# Fitting a minibinder to the surface of mycoredoxin

How do you cover a surface that is both greasy and charged? This site on mycoredoxin, a small redox protein from Actinomycetota, puts exposed tryptophan and phenylalanine rings beside a helix bearing arginines. Rings tend to favor burial, while charged groups need water or a polar partner, and a binder has to accommodate both.

The target sequence: MRLAGDMSAFTMYTTPWCGFCFRLKGQLKREKIDFDEVNIEAQPDAAELVAKINNGNQTVPTLVFSDGSSMTNPSVREVTAKLATL

The starting design, a 70-residue minibinder: GVIYIEFEDLEFDTAEAAIRFLKDYLKKILPDVSKYTIIYDPDDPDFPVIQAKKGDTYYNLGAYVPRLNQ

The two are predicted to dock like this:
Amino acid sequence: MRLAGDMSAFTMYTTPWCGFCFRLKGQLKREKIDFDEVNIEAQPDAAELVAKINNGNQTVPTLVFSDGSSMTNPSVREVTAKLATL
Amino acid sequence: GVIYIEFEDLEFDTAEAAIRFLKDYLKKILPDVSKYTIIYDPDDPDFPVIQAKKGDTYYNLGAYVPRLNQ
């Protein structure tokens, strides 16, 4: 049985100093879109995942959706369009 | 460290006005700042951000542009 809030549609991989991350998070909050956040500086396995997605670069923000797909530094419009397909 | 400042209670008619405000505020809090990055997309203009670093601290300042007729 799945409860409300047990799963999000995507995870956003960030660092604290990421200005692009700050902007996208602010935009998503205004749209009332929930997501999980992982700080890749604090979790080496997350940094490794992000690097594998991005051809060896730890590029943030990187989003990984529940269907296994990913987006690197997307616009809020691209995120909402993707969510509509899930 | 990292500092985030969101100017949630201010209303700006354009992204250009918001960015001007952010630059002025940044200069007020960091008078010696010479380098900063503007994070803004004209196709998605509603939350421009300015980022600067002083010492080990990153400052992220964001301002909201309400929806306006295009």
């Amino acid at each position: 049985m799945r409860l409300a809030g047990d799963m999000s549609a995507f995870t956003m991989y960030t660092t604290p100093w990421c200005g692009f991350c700050f902007r996208l998070k602010g935009q998503l909050k205004r749209e009332k879109i929930d997501f999980d956040e992982v700080n890749i500086e604090a979790q080496p396995d997350a940094a490794e995942l992000v690097a594998k997605i991005n051809n060896g670069n730890q590029t943030v923000p990187t989003l990984v959706f529940s269907d296994g797909s990913s987006m690197t530094n997307p616009s809020v419009r691209e995120v909402t369009a993707k969510l509509a397909t899930l | 460290g990292v500092i985030y400042i969101e100017f949630e209670d201010l209303e700006f008619d354009t992204a250009e006005a918001a960015i001007r405000f952010l630059k002025d505020y940044l200069k007020k809090i960091l008078p010696d700042v010479s380098k900063y990055t503007i994070i803004y997309d004209p196709d998605d203009p509603d939350f421009p951000v300015i980022q600067a670093k002083k010492g080990d601290t990153y400052y992220n300042l964001g301002a909201y542009v309400p929806r306006l007729n295009q």

Every structure and outcome here comes from computation, with nothing measured at the bench.

In the starting model, the binder's strands lie across target Pro16, Trp17, Gly19, Phe20, Phe22 and Arg23, and its loops reach along the helix to target Gln27 and Arg30. Each trial makes one change to the best design so far, and the change is carried forward only if the prediction improves.

## The binder loop over target Arg23

Trial 1 is P48D, and with it predicted binding drops sharply. Binder Pro48 only grazes target Arg23, yet the aspartate variant cannot be placed reliably on the target. An acid near an arginine sounds attractive, but proline restricts the backbone, and it may be holding this loop in shape for its neighbors.

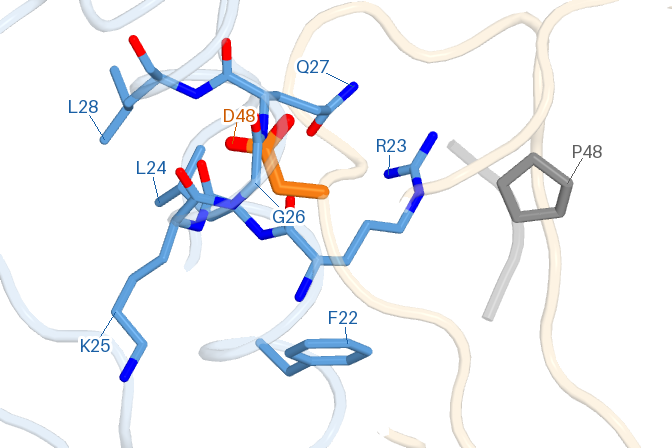
P48D overlaid on the earlier design's pose, with the old side chain in gray, the new one in orange and target residues Phe22 to Leu28 in blue. Throughout, dashed lines are the polar contacts of just the one model drawn; the text follows the consensus of the predictions, so the two can differ.

In trial 2, the F47E variant's predicted affinity decreases greatly. Binder Phe47 rests against target Phe22, Arg23 and Gly26, and its backbone hydrogen bonds to that arginine. With glutamate, no convincing complex emerges. A glycine leaves room on a helix for a ring to lie close, and a carboxylate is probably costly to bury in the same space.

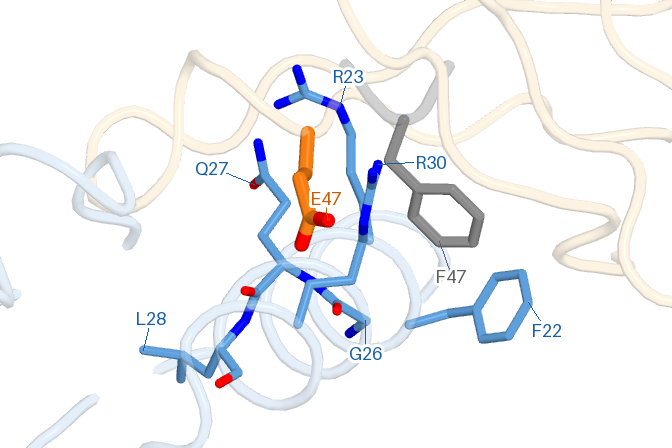
F47E overlaid on the earlier pose, near target Phe22, Arg23, Gly26 and Gln27.

## The binder's first strand, loop and helix

Once Y4N is made in trial 3, the modelled interaction is greatly strengthened, so the change is kept. Binder Tyr4 lies against target Phe22 and hydrogen bonds to the backbone of target Pro16. Asparagine retains only the ring contact. Elsewhere, binder Phe47 now reaches target Gln27, and binder Tyr64 hydrogen bonds to the backbone of target Gly26. The smaller side chain may let the whole binder settle more comfortably, repaying the lost bond.

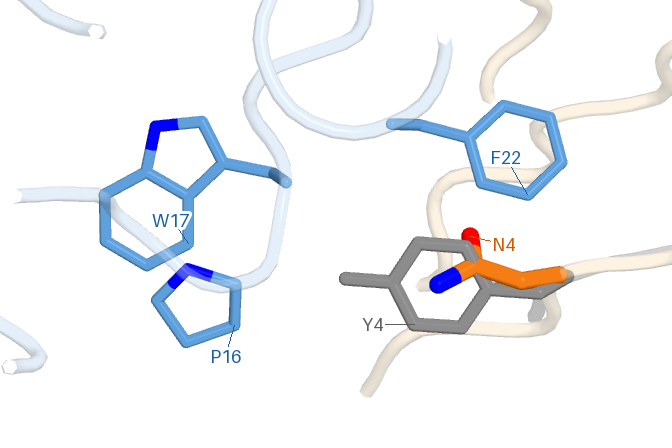
Y4N beside target Pro16, Trp17 and Phe22.

In trial 4, the predicted effect of E11R on binding is severely detrimental. In the best design so far, binder Glu11 forms a salt bridge from its loop to target Arg30. The arginine variant has no trustworthy docked position, plausibly because an attraction has become a repulsion between positive charges.

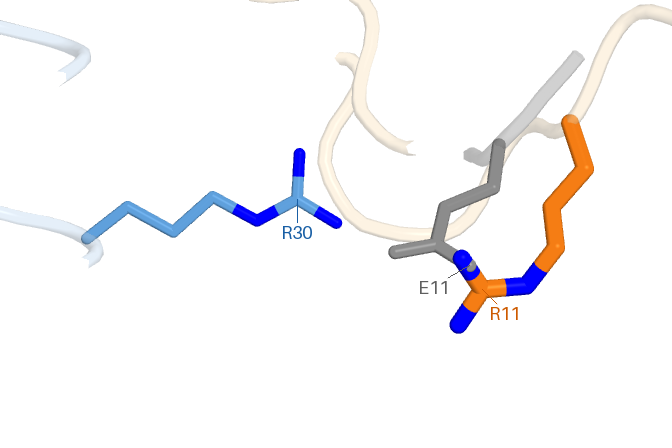
E11R overlaid on the earlier pose, with target Arg30.

Trial 5, A17D, leaves the complex about as stable as before in the prediction. Binder position 17 sits in a helix, where neither alanine nor aspartate makes lasting contact with the target, so the added charge probably has little to act on. The binder keeps Ala17.

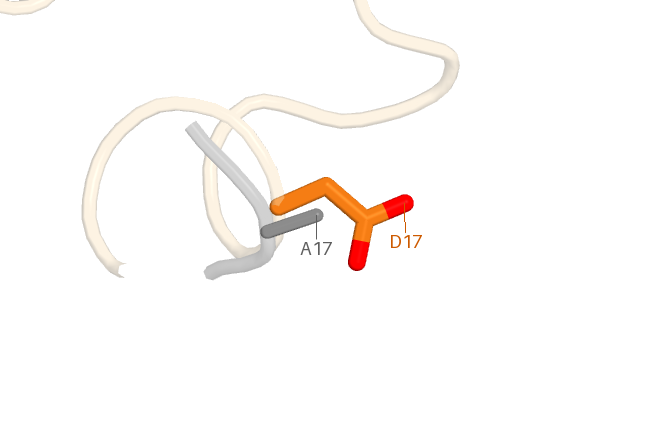
A17D, with no target residue close enough to be drawn.

## The binder sheet against the target's rings

Trial 6 brings I39V, and computed binding falls steeply. Binder Ile39, on the second strand, nestles against target Gly19, Phe20 and Arg23. Valine touches the same residues, so the contacts alone do not explain the loss. Being one carbon smaller, it may fill the space over the glycine less snugly.

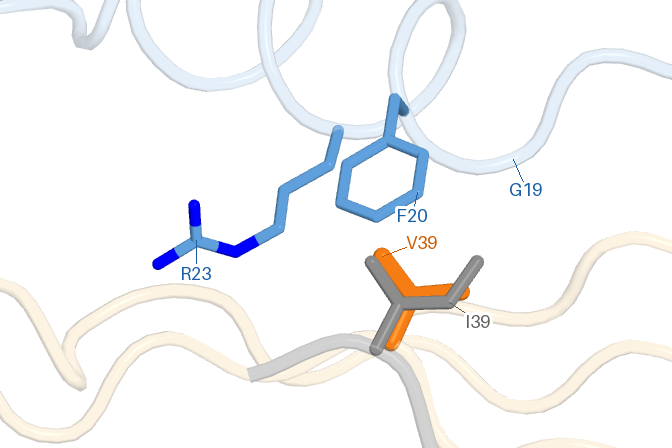
I39V with target Gly19, Phe20 and Arg23.

In trial 7, the N4W variant's expected affinity is much reduced. Binder Asn4 touches target Phe22. Tryptophan does too, while also leaning on target Pro16 and hydrogen bonding to its backbone. Tyrosine makes that same bond and also fares far worse than asparagine, which suggests that a bulky ring here buys local contacts at the expense of the overall fit.

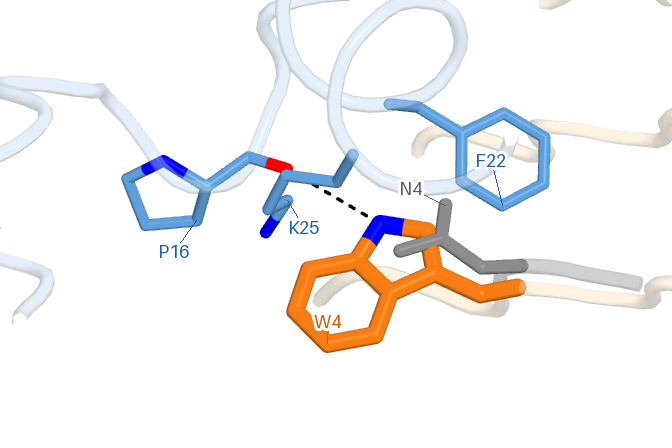
N4W with target Pro16, Phe22 and Lys25.

Once N4L is made in trial 8, the predicted interaction is undermined. Leucine, like asparagine, sits against target Phe22. Farther off, binder Asp44 gains a salt bridge to target Arg77, while binder Asp46 comes close to the like charge of target Glu31. That repulsion may contribute. Leucine costs less than tryptophan, consistent with a position that prefers something compact and polar.

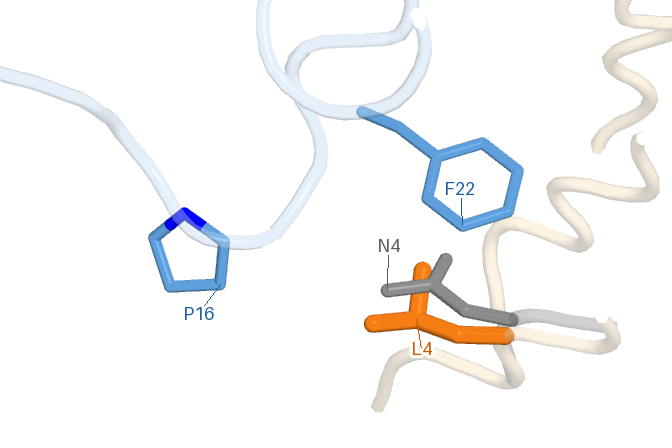
N4L beside target Pro16 and Phe22.

## Around target Phe22 and Arg23

In trial 9, the effect of D44L on modelled binding is detrimental. Binder Asp44, in a loop, hydrogen bonds to target Gln27 and, through its backbone, to target Arg23. Leucine keeps the backbone bond but trades the other for contact with target Val76 and Arg77. Binder Phe47 also loses touch with target Gln27. The new packing apparently cannot replace a polar link to the helix.

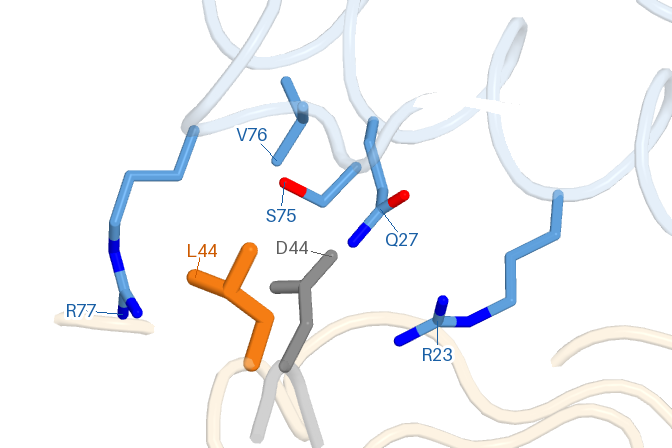
D44L among target Arg23, Gln27, Ser75, Val76 and Arg77.

Trial 10, I39N, is predicted to destabilize the complex badly. Of the target residues that binder Ile39 covers, asparagine still lies against Phe20, but it leaves Gly19 and meets Arg23 through a backbone hydrogen bond. The backbone of binder Val65 also gains a bond to target Arg30. These additions seem a poor exchange for a close nonpolar fit.

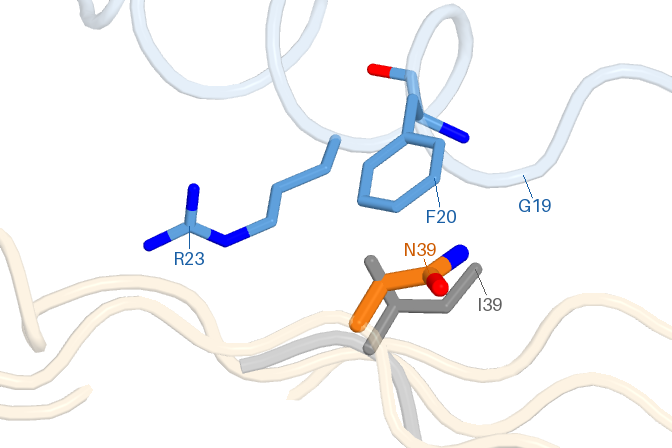
I39N near target Gly19, Phe20 and Arg23.

Bearing E6N in trial 11, the binder is expected to bind more strongly, and the change is carried forward. Binder Glu6, on the first strand, only brushes target Phe22 at this stage, whereas asparagine settles against it. Binder Asn60 gains a hydrogen bond to the backbone of target Trp17, and binder Tyr64 closes onto target Gly26. A neutral amide is probably easier than a charge to bury beside the ring.

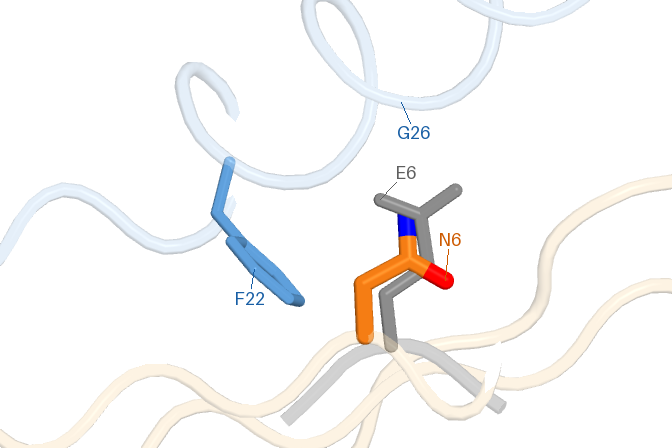
E6N with target Phe22 and Gly26.

## The binder's second strand and its adjoining loop

Given I39F in trial 12, predicted binding drops a long way. Binder Ile39 covers target Gly19, Phe20 and Arg23, but the phenylalanine variant finds no dependable binding arrangement. Both side chains are nonpolar, so the likely trouble is the size and flat shape of the ring.

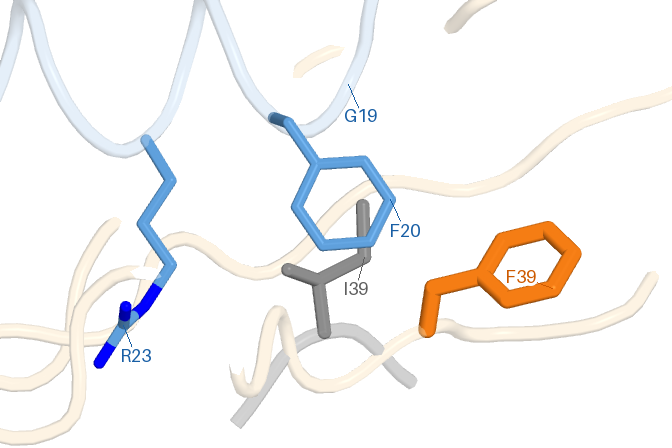
I39F overlaid on the earlier pose, with target Gly19, Phe20 and Arg23.

In trial 13, the I39W variant's computed affinity decreases sharply. Tryptophan keeps isoleucine's contacts with target Gly19 and Phe20 but loses Arg23. Binder Asp46 gains a salt bridge to target Arg30, while binder Asn60 loses its bond to target Trp17. These shifts at opposite ends of the site suggest that the large ring tilts the binder.

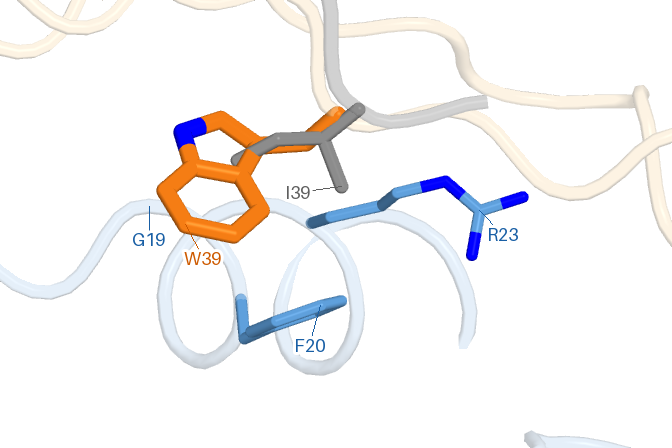
I39W beside target Gly19, Phe20 and Arg23.

Once Y40M is made in trial 14, the modelled interaction is severely weakened. Binder Tyr40, in the loop after the strand, has only glancing contact with target Arg23, yet with methionine the binder's placement becomes uncertain. So faint a contact does not explain the result. The ring may instead support the binder's own structure.

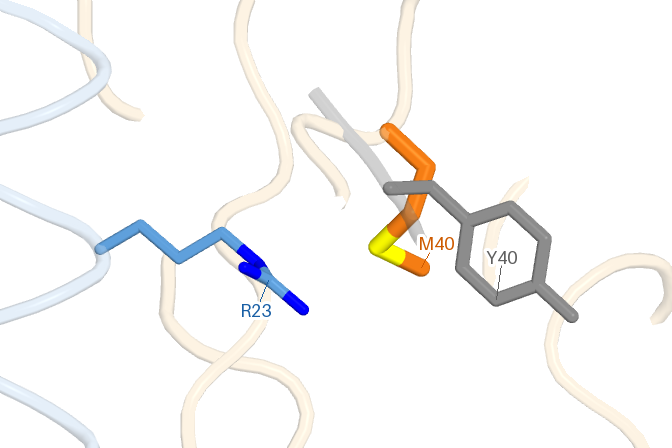
Y40M overlaid on the earlier pose, near target Arg23.

## Facing target Arg30 and Arg23

In trial 15, the predicted effect of P66K on binding is favorable, and the change is kept. Proline and lysine alike only skim target Arg30 from this binder loop, and the differences appear elsewhere. Binder Asp44 gains a salt bridge to target Arg23. Binder Asp46 gives up its hydrogen bond to target Gln27 to lie against target Arg30 and pair with its charge. The benefit looks indirect, perhaps arising from a freer backbone or a different balance of charge among the loops.

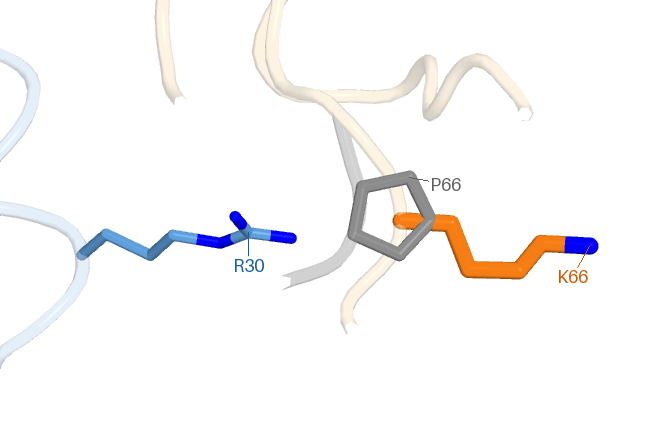
P66K with target Arg30.

Trial 16, D41H, leaves the computed stability of the complex essentially unchanged. Aspartate and histidine at this binder loop position both sit at the fringe of target Arg23, which suggests that merely being near an arginine does not make an acid useful. The binder retains Asp41.

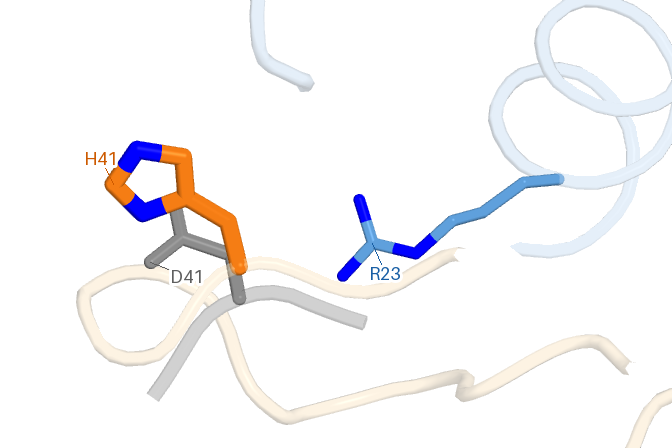
D41H with target Arg23.

Bearing K66E in trial 17, the binder is predicted to bind far less strongly. Binder Lys66 hardly meets target Arg30, and the glutamate variant yields no reliable complex to inspect. Glutamate also lacks proline's rigidity, so backbone freedom alone cannot account for lysine's advantage. One possibility is that another negative charge disturbs the binder acids already gathered around that arginine.

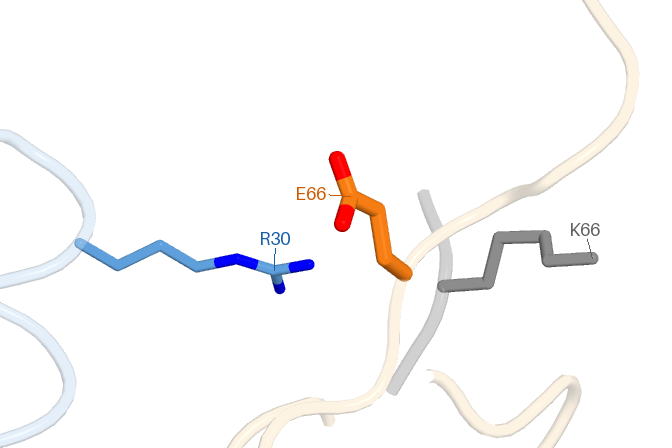
K66E overlaid on the earlier pose, beside target Arg30.

With I39T in trial 18, predicted binding drops. Threonine preserves isoleucine's contacts with target Phe20 and Arg23 but misses Gly19, and binder Asp44 loses its salt bridge to target Arg23. Branched like isoleucine but shorter and more polar, threonine probably fills the space incompletely. The contacts do not explain why it costs less than valine, and the two changes are made on different backgrounds.

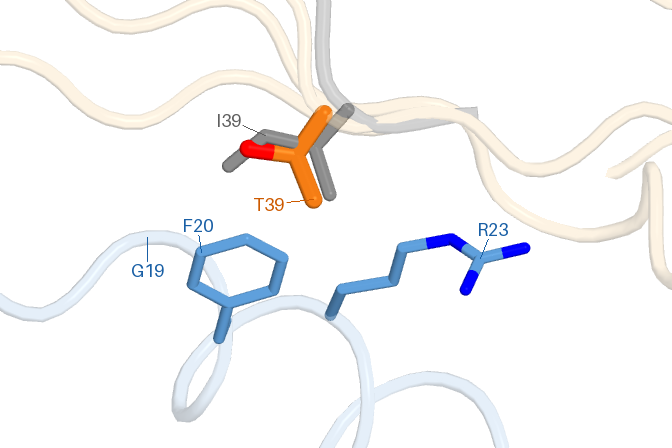
I39T among target Gly19, Phe20 and Arg23.

## The whole interface

The best design overall comes from trial 15. It carries Y4N, E6N and P66K, and it is predicted to bind far better than the start, with a confidently modelled interface.

Its sequence: GVININFEDLEFDTAEAAIRFLKDYLKKILPDVSKYTIIYDPDDPDFPVIQAKKGDTYYNLGAYVKRLNQ

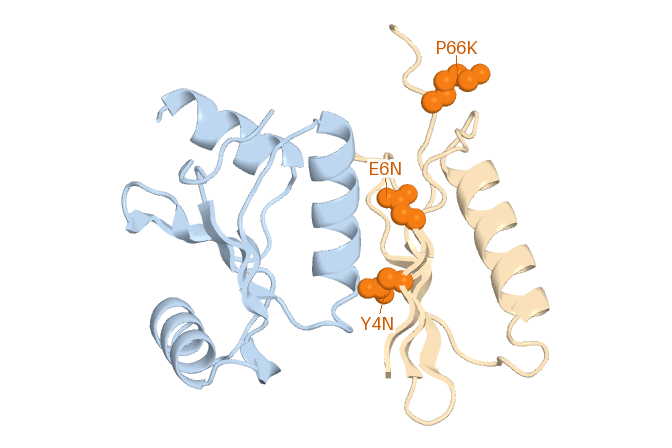
The final complex, with the target in pale blue, the binder in pale orange and the side chains that differ from the start as orange spheres.

The predictions favor a closely fitted nonpolar center. Binder Ile39 covers target Gly19, Phe20 and Arg23, and it outperforms every smaller, larger or more polar replacement tried. Binder Phe47 covers target Phe22, Arg23 and Gly26, where a ring does far better than an acid. At binder positions 4 and 6, also against target Phe22, the preference is for compact, neutral asparagine. Binder Val2, Gln51, Tyr58 and Asn60 engage target Trp17, though no trial tests them.

Around that center, the predictions favor acids that actually pair with the target's arginines: binder Asp44 with target Arg23, and binder Glu11 and Asp46 with target Arg30. They also favor lysine at binder position 66 and keeping binder Pro48 and Tyr40, however little these touch the target.

The changes to avoid, as modelled, are bulky rings at binder positions 4 and 39, a charge reversal at 11, a greasy replacement at 44, and new acids at 47, 48 or 66. Even beside an arginine-rich helix, a negative charge appears to help only where it is well placed.